# Editing a nanobody against a COX assembly mitochondrial protein

Target, COX assembly mitochondrial protein from Chytridiomycetes: MSALKQPPAPAVAASSEDSTLPPYFPLKLRKCAQVADTFFACFEKESFPNGDPAVGRKAVATCAEPLAAYKACMEKFVGPRAERR

Starting nanobody binder, numbered sequentially along the chain: EVQLVESGGGLVEAGGSLRLSCVASGLVSRIWQMAWFRQVPGQEREFVSHIFVVVNYIYYADSVKGRFTISRDNAKNAMYLQMNELKPDDTAVYYCAAALRFNWDFPNPSSYDFWGQGTQVTVSS

Predicted structure:
């Protein structure tokens, strides 16, 4: 069992919810730079460490619209389940 | 300001295990990302593993995936690297690194603001 308290697959500790970060996060293809940067700016602002253990999950939910745009662009090239190398 | 201190290195036979620790102090509540890097003399620092703290998103270099596991203990302000199935090629100085802001290019040492002094891991055949 992993010392990170997560199953060994996937290697990414993403949330199990559908609004979670994709496995290729934070990959940014040049062709998707604008939508990626828009999402990253939202995520950075909303997930700023503040002591709340749920801040990351809440930020993903708050940034759902730019996240969807980021996913729509990236998945044209890497697929929805591609992992960052 | 953040200070990082690594420990847990040592000499181990191939196939063995070690657990490295990195204890953070200072502005620890502001840490976005932490990582382990390693370096063999005369070579660049090599990415080993990484965690985005606020979402617990974890990445490993291909060379260690399945053998190494990163974890955190927030009460102790500590990050750990459990290293199993060690190989002679894993011999290096292991460094803990931290950043106080989001950086998507997390395998790049330039993405990290604070570094520990390193701990030696030596794997004998």
């Amino acid at each position: 069992m992993s010392a990170l308290k997560q199953p060994p697959a996937p290697a990414v500790a993403a949330s199990s919810e559908d609004s979670t970060l994709p496995p290729y996060f934070p990959l940014k293809l040049r062709k998707c730079a604008q939508v990626a940067d828009t999402f990253f700016a939202c995520f950075e602002k909303e997930s700023f460490p503040n002591g709340d253990p749920a801040v990351g999950r809440k930020a993903v939910a708050t940034c759902a619209e730019p996240l969807a745009a980021y996913k729509a662009c990236m998945e044209k090239f890497v697929g929805p389940r591609a992992e960052r190398r | 300001e953040v200070q990082l201190v690594e420990s847990g290195g040592g000499l181990v036979e191939a196939g063995g295990s070690l657990r490295l620790s990195c204890v953070a102090s200072g502005l620890v509540s502001r840490i976005w990302q932490m990582a382990w890097f390693r370096q063999v003399p005369g070579q660049e620092r090599e990415f080993v593993s990484h965690i985005f703290v606020v979402v617990n998103y974890i990445y490993y270099a291909d060379s260690v995936k399945g053998r190494f596991t990163i974890s955190r203990d927030n009460a102790k302000n500590a990050m750990y690297l459990q290293m199993n199935e060690l190989k002679p090629d894993d011999t290096a100085v292991y460094y803990c690194a931290a950043a106080l802001r989001f950086n998507w290019d997390f395998p790049n040492p330039s993405s990290y603001d604070f570094w520990g002094q390193g701990t030696q891991v030596t794997v004998s055949s």

All structures and binding outcomes here are computed predictions, not measurements.

## Step 1: lysine in place of Tyr57, tyrosine in place of Ile58

Problem: Which is predicted to bind more tightly, this variant or the starting design?

Solution: Neither; they look equivalent, so the starting design stays. In the binder's CDR2 loop, Tyr57 rests against target Leu21 and hydrogen-bonds to its backbone. Lysine keeps the packing but loses the bond. Binder Ile58 only grazes target Gln6, and tyrosine there finds no lasting partner.

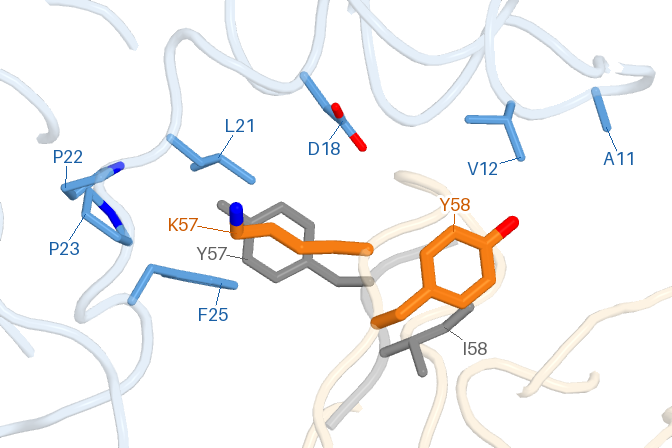
Lysine in place of Tyr57 and tyrosine in place of Ile58, with old side chains gray, new ones orange, and target residues, including Leu21 and Phe25, blue. The close-ups each come from a single predicted structure, whose polar contacts are dashed; a bond that most other predictions lack is treated as absent in the text.

## Step 2: phenylalanine in place of Trp32

Problem: Might this edit weaken predicted binding?

Solution: It strengthens it, in fact, and is carried forward. In CDR1, Trp32 lies across target Phe43, Glu44, Ser47, Phe48 and Pro49. Phenylalanine keeps only the helical part, Phe43, Glu44 and Ser47. The binder shifts: its Phe102 gains a backbone hydrogen bond with target Glu44, while its Tyr59 leaves target Pro26. The smaller ring may seat better against the helix.

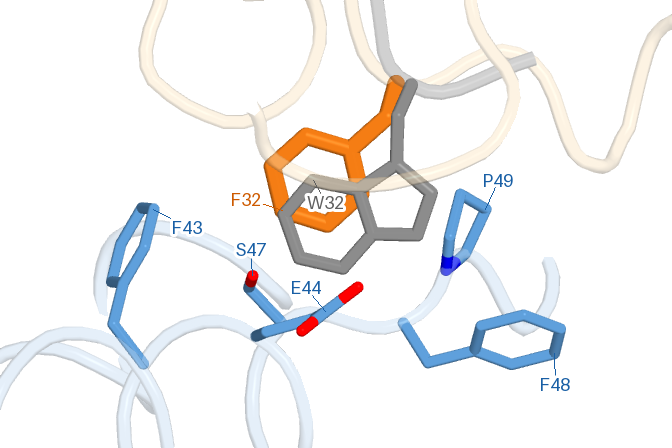
Phenylalanine in place of Trp32, with target Phe43, Glu44, Ser47, Phe48 and Pro49.

## Step 3: glutamine in place of Val54, lysine in place of Arg101, isoleucine in place of Phe102

Problem: What happens to binding, relative to the best design so far?

Solution: It is predicted to go down, and the edits are dropped. Binder Val54 touches target Ser47, Pro49, Val55 and Gly56. In CDR3, Arg101 forms a salt bridge with target Glu44, and Phe102 nestles among target Phe25, Pro26, Phe40, Phe43 and Glu44. The variant cannot be placed reliably, so lost aromatic packing is only one possible cause.

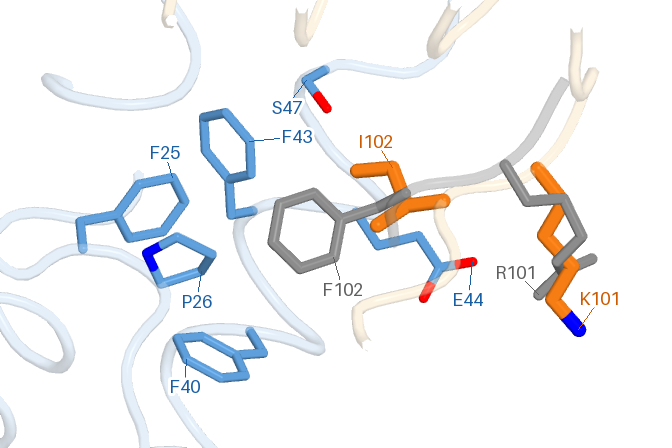
Isoleucine in place of Phe102 and lysine in place of Arg101, with target Phe25, Phe40, Phe43 and Glu44.

## Step 4: histidine in place of Val54, threonine in place of Phe102

Problem: True or false: this pair strengthens predicted binding.

Solution: False; modelled binding gets far weaker, and neither edit is kept. No dependable complex emerges. Small, polar threonine probably cannot cover the target phenylalanines around binder Phe102, though the bulkier histidine may contribute too.

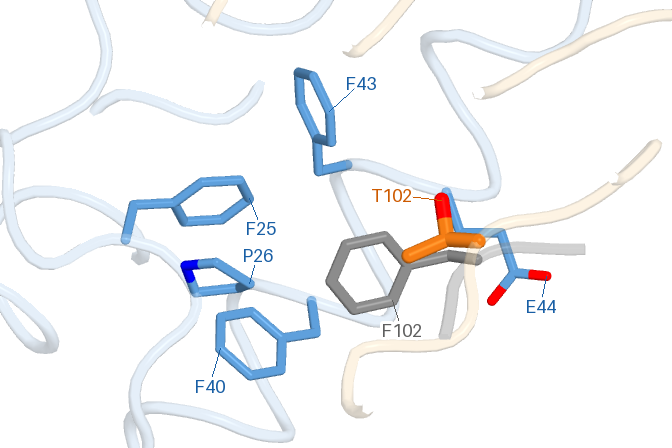
Threonine in place of Phe102, with target Phe25, Phe40 and Phe43.

## Step 5: glutamine in place of Arg30, leucine in place of Phe32, aspartate in place of Tyr59

Problem: Are these edits deleterious to predicted binding?

Solution: Yes, severely, and they are discarded. Binder Arg30 leans on target Phe48, and binder Phe32 on the target helix. Binder Tyr59 touches target Pro10 and hydrogen-bonds to the backbone of target Phe25. Shorter side chains may fail to reach these partners, but the new contacts are uncertain.

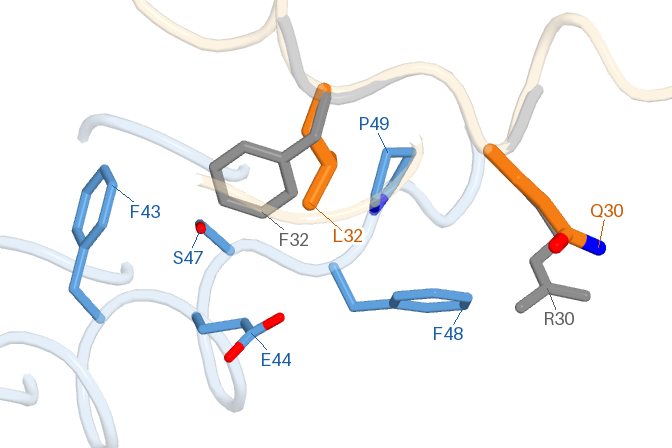
Leucine in place of Phe32 and glutamine in place of Arg30, overlaid on the earlier design's pose, with target Phe43 and Phe48.

## Step 6: phenylalanine in place of Val55, tyrosine in place of Asp105

Problem: Compare this variant with the best design so far: which is expected to bind more tightly?

Solution: The best design so far, which stays. In CDR2, Val55 fits against target Leu21, Phe43 and Gly56, whereas binder Asp105 has no regular partner. A ring may crowd the valine's space, but with two edits and no trustworthy placement, the cause remains open.

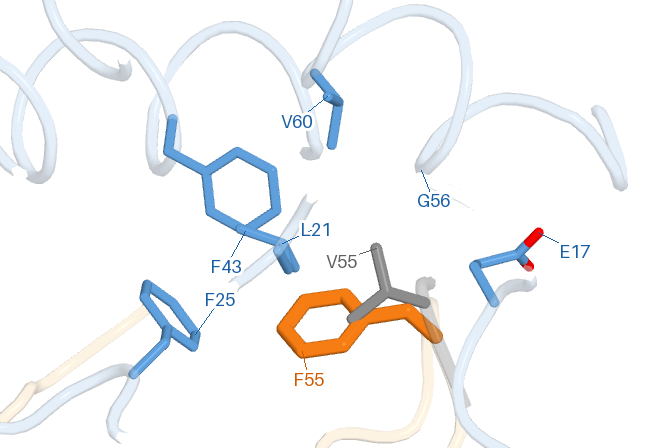
Phenylalanine in place of Val55, with target Leu21, Phe43 and Gly56.

## Step 7: threonine in place of Asn56, tryptophan in place of Tyr57

Problem: Could you tell whether these edits make a weaker binder?

Solution: Yes, a far weaker one is predicted, so both are dropped. Binder Asn56 merely brushes target Ser15 and Ser16. Binder Tyr57 now lies against target Ser19, Leu21 and Phe25, hydrogen-bonding to Ser19 and the Leu21 backbone. Tryptophan is larger and lacks the hydroxyl, which may spoil that fit, although its position is unresolved.

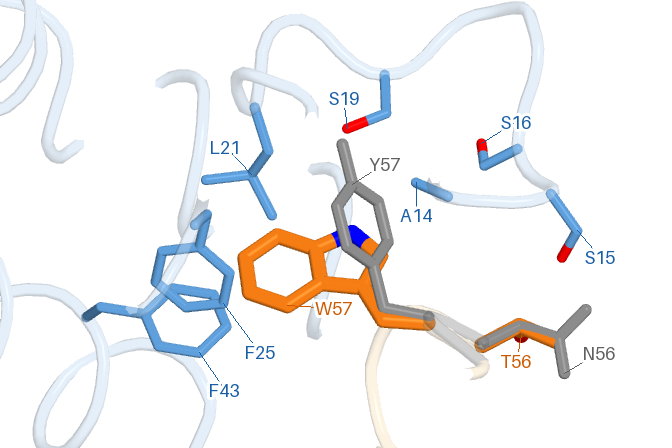
Tryptophan in place of Tyr57 and threonine in place of Asn56, overlaid on the earlier design's pose, with target Ser15, Ser19 and Leu21.

## Step 8: tryptophan in place of Arg30, aspartate in place of Phe52, asparagine in place of Tyr57

Problem: What happens to predicted binding in this variant?

Solution: It falls sharply, and nothing is kept. Phe52 in CDR2 covers target Phe25 and Pro26, a nonpolar surface where burying a charge is probably costly. The other edits could disturb contacts with target Phe48 and Leu21. Without a credible complex, these explanations stay tentative.

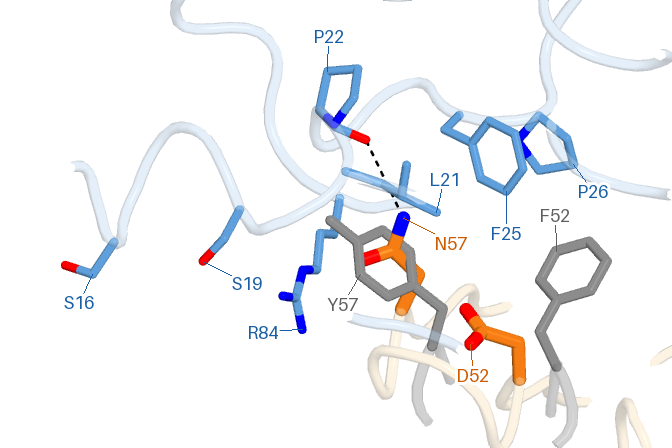
Asparagine in place of Tyr57 and aspartate in place of Phe52, with target Leu21, Phe25 and Pro26.

## Step 9: glutamine in place of Arg30, phenylalanine in place of Ile58, valine in place of Tyr59

Problem: True or false: these edits strengthen binding.

Solution: False; predicted binding gets weaker, and they are set aside. Binder Arg30 contacts target Phe48, while binder Ile58 only skims target Val12 and Ala13. Valine lacks the reach and hydroxyl of Tyr59, so the bond to the target's Phe25 backbone is probably lost, but the variant's placement is too doubtful to confirm this.

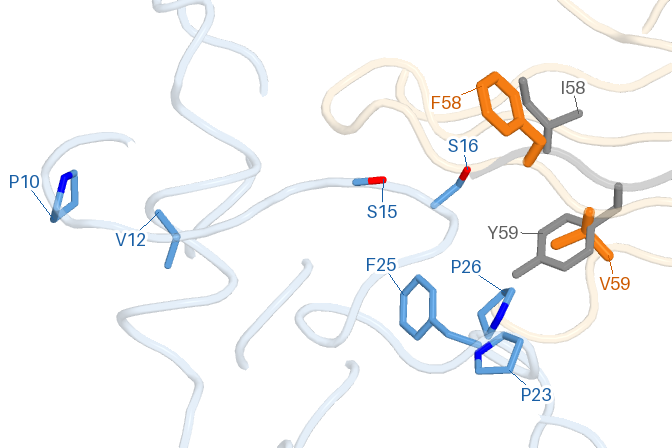
Valine in place of Tyr59 and phenylalanine in place of Ile58, with target Pro10, Val12 and Phe25.

## Step 10: tyrosine in place of Asn56

Problem: Is this edit deleterious to predicted binding?

Solution: No, it is neutral, and Asn56 stays. Glancing contacts with target Ser15 and Ser16 give way to equally light ones with Val12 and Ala14. The binder shifts, and its Tyr59 regains target Pro26. Position 56 seems peripheral enough to accommodate a ring.

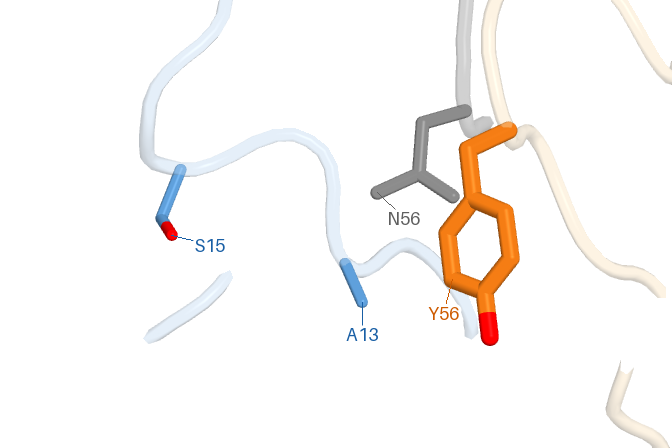
Tyrosine in place of Asn56, with target Ala13 and Ser15.

## Step 11: glutamate in place of Phe32, isoleucine in place of Tyr59

Problem: Which is predicted to bind more tightly, this variant or the best design so far?

Solution: The best design so far, by a wide margin, so it stands. The variant finds no convincing position. Glutamate would put a negative charge near target Phe43 and Glu44, and isoleucine's side chain cannot hydrogen-bond to the target's Phe25 backbone. Either could be responsible.

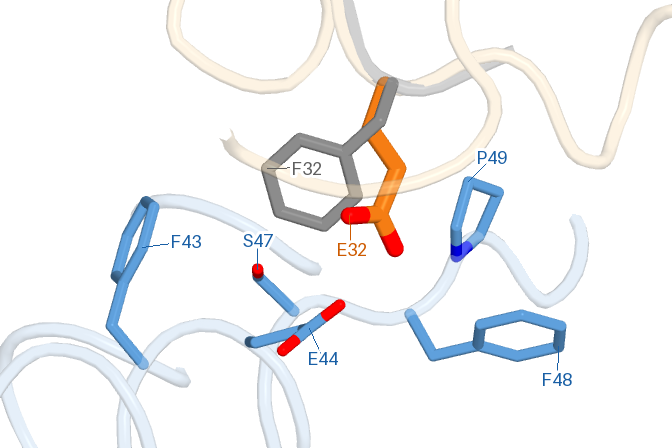
Glutamate in place of Phe32, overlaid on the earlier design's pose, with target Phe43, Glu44 and Ser47.

## Step 12: methionine in place of Tyr59, glutamate in place of Phe102, isoleucine in place of Asp105

Problem: Might these edits weaken predicted binding?

Solution: Yes, greatly, and all are dropped. The new contacts are unknown, but glutamate would bring charge into the target's aromatic patch, beside the like-charged Glu44. Methionine also removes the hydroxyl of binder Tyr59. Both seem likelier causes than losing binder Asp105, which makes no stable contact.

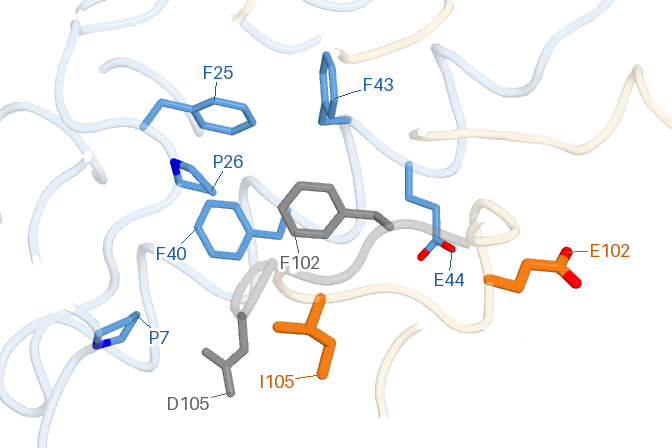
Glutamate in place of Phe102 and isoleucine in place of Asp105, overlaid on the earlier design's pose, with target Phe25, Phe40 and Glu44.

## Step 13: arginine in place of Tyr57, serine in place of Pro107

Problem: What happens to binding with this pair?

Solution: It is predicted to go up, and both edits join Phe32 in the best design so far. Arginine gives up target Ser19 and Phe25 but still lies along Leu21, hydrogen-bonding to the backbones of both Leu21 and Pro22. Its long reach and multiple donors plausibly suit this loop's carbonyls. Elsewhere, binder Val54 loses target Gly56. Neither proline nor serine at binder position 107 holds a contact here, though serine could help indirectly.

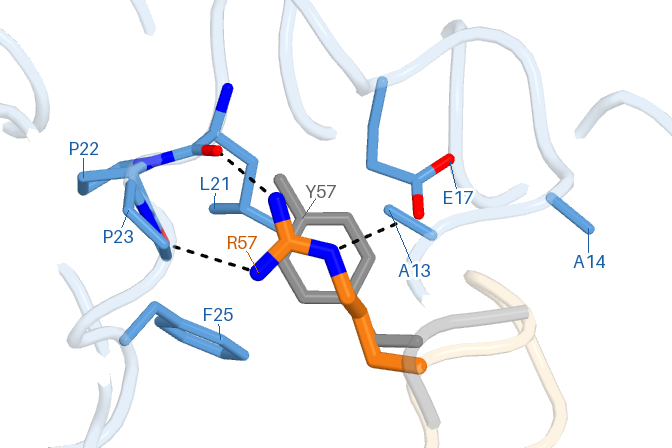
Arginine in place of Tyr57, with target Leu21, Pro22 and Phe25.

## Step 14: tryptophan in place of Val55

Problem: True or false: this edit strengthens binding.

Solution: False; computed binding gets far weaker, so Val55 stays. No reliable complex is found. The space between target Leu21, Phe43 and Gly56 appears too tight for a large ring, which also fits the result with phenylalanine in step 6.

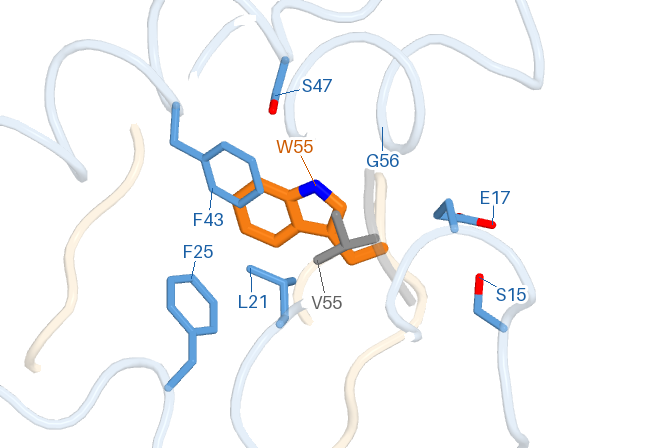
Tryptophan in place of Val55, with target Leu21, Phe43 and Gly56.

## Step 15: methionine in place of Ser29, isoleucine in place of Tyr59

Problem: Is this pair deleterious to predicted binding?

Solution: Yes, and it is discarded. Binder Tyr59 bonds to the target's Phe25 backbone and presses against Pro26 and Arg84; isoleucine scarcely reaches Pro26. Binder position 29 stays marginal, near target Pro49. As the binder moves, its Arg57 gains a bond to the target's Phe25 backbone but stops packing against Leu21, and its Phe106 loses target Arg84. The missing tyrosine is the likelier cause, though it is not tested alone.

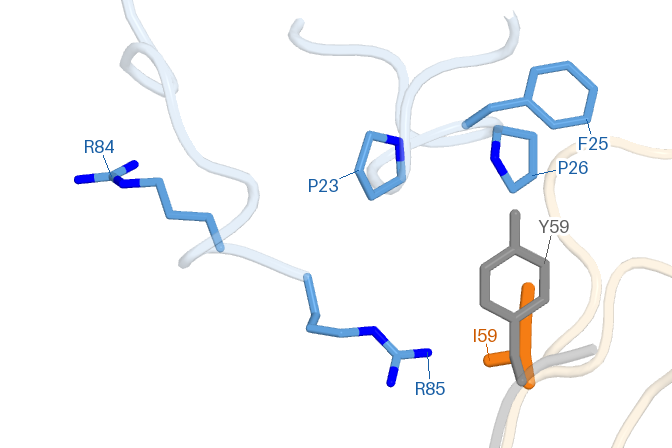
Isoleucine in place of Tyr59, with target Phe25, Pro26 and Arg84.

## Step 16: glutamate in place of Trp104

Problem: Compare this variant with the best design so far: which has tighter modelled binding?

Solution: Neither; they look equivalent, and Trp104 stays. This CDR3 tryptophan rests on target Pro26, Lys28 and Phe40. In a shifted pose, glutamate still meets Pro26 and Phe40 and forms a salt bridge with Lys28. Repulsion from nearby target Asp37 may offset that gain.

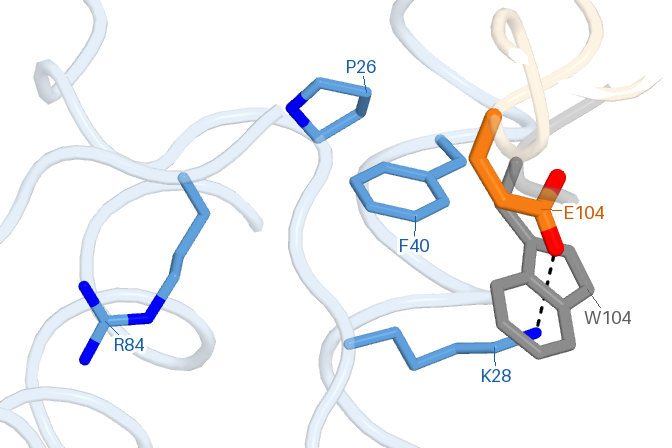
Glutamate in place of Trp104, with target Pro26, Lys28 and Phe40.

## Step 17: threonine in place of Asn56

Problem: Would this edit alone make a weaker binder?

Solution: Not weaker, just equivalent in the prediction, and it is not kept. Faint contacts give way to a backbone hydrogen bond with target Glu17, and a shift lets binder Arg57 form a salt bridge with target Asp18. The contacts do not explain why no benefit follows. The result does suggest that tryptophan is the main difficulty in step 7.

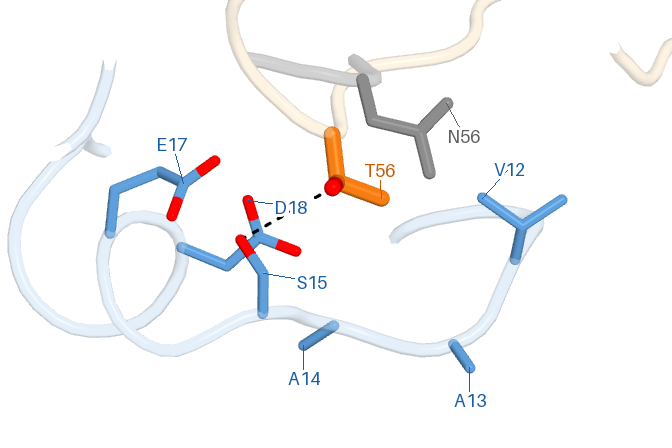
Threonine in place of Asn56, with target Ser15, Glu17 and Asp18.

## Step 18: isoleucine in place of Phe102

Problem: What happens to predicted binding with this edit alone?

Solution: It goes down, so Phe102 stays. Isoleucine keeps target Phe43 and Glu44 but loses Phe25, Pro26 and Phe40. The binder resettles: its Trp104 trades target Lys28 for Phe25, its Phe32 leaves target Glu44, and its Tyr59 leaves target Arg84. Being hydrophobic seems insufficient here; the broad ring probably serves to span the target's loop and helix.

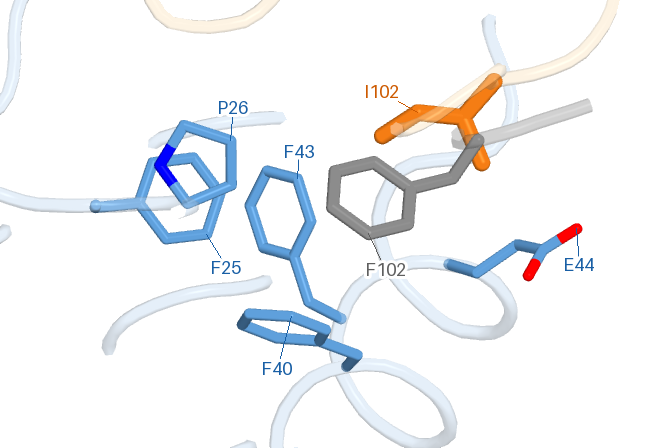
Isoleucine in place of Phe102, with target Phe25, Pro26, Phe40, Phe43 and Glu44.

## Step 19: alanine in place of Gln33, aspartate in place of Asn56, aspartate in place of Phe106

Problem: True or false: these edits strengthen binding.

Solution: True, predicted binding improves, and all three are kept. In CDR3, Phe106 lies against target Pro26 and Arg84; aspartate instead forms a salt bridge with Arg84. Binder position 33 has no lasting contact before or after, and position 56 loses its faint ones. Binder Phe32 releases target Glu44 and Ser47, and binder Tyr59 releases target Pro26. Charge pairing is a plausible explanation, but no edit is isolated.

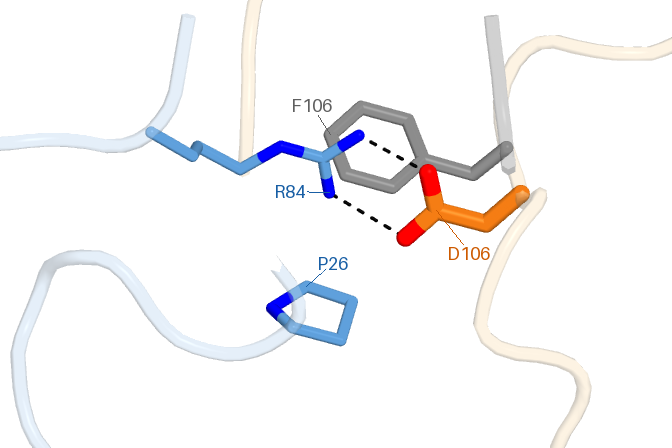
Aspartate in place of Phe106, with target Pro26 and Arg84.

## The final design

The best design overall is: EVQLVESGGGLVEAGGSLRLSCVASGLVSRIFAMAWFRQVPGQEREFVSHIFVVVDRIYYADSVKGRFTISRDNAKNAMYLQMNELKPDDTAVYYCAAALRFNWDDSNPSSYDFWGQGTQVTVSS

It carries phenylalanine in place of Trp32, alanine in place of Gln33, aspartate in place of Asn56, arginine in place of Tyr57, aspartate in place of Phe106 and serine in place of Pro107. It is predicted to bind far better than the starting design, with moderate confidence in the modelled interface.

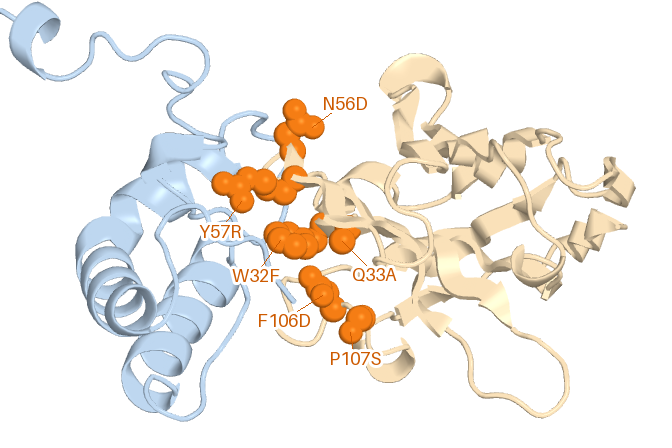
The final complex, with the target pale blue, the binder pale orange and side chains that differ from the start as orange spheres.

## What this target wants from a binder

The predictions favor aromatic rings against the target's phenylalanine-rich surface. Binder Phe102 is the clearest case, spanning target Phe25, Pro26, Phe40, Phe43 and Glu44. At binder position 32, beside target Phe43, phenylalanine is preferred to tryptophan. Binder Phe52 covers target Phe25, and compact valines at binder positions 54 and 55 complete the packing.

Around this core, the favored design offers hydrogen-bond donors to the target's backbone: binder Arg57 to Leu21 and Pro22, and binder Tyr59 to Phe25. Target Arg84 receives a salt bridge from binder Asp106 and a hydrogen bond from binder His50, while binder Arg101 rests on target Phe48. Support for Arg57 and Asp106 comes only from combined edits. Binder position 56 tolerates varied side chains, and position 104 accepts tryptophan or glutamate.

The predictions argue against large rings at binder position 55 and against giving up the ring at 102. Less directly, they discourage replacing Tyr59, putting tryptophan at 57, or placing acidic side chains at 32, 52 or 102.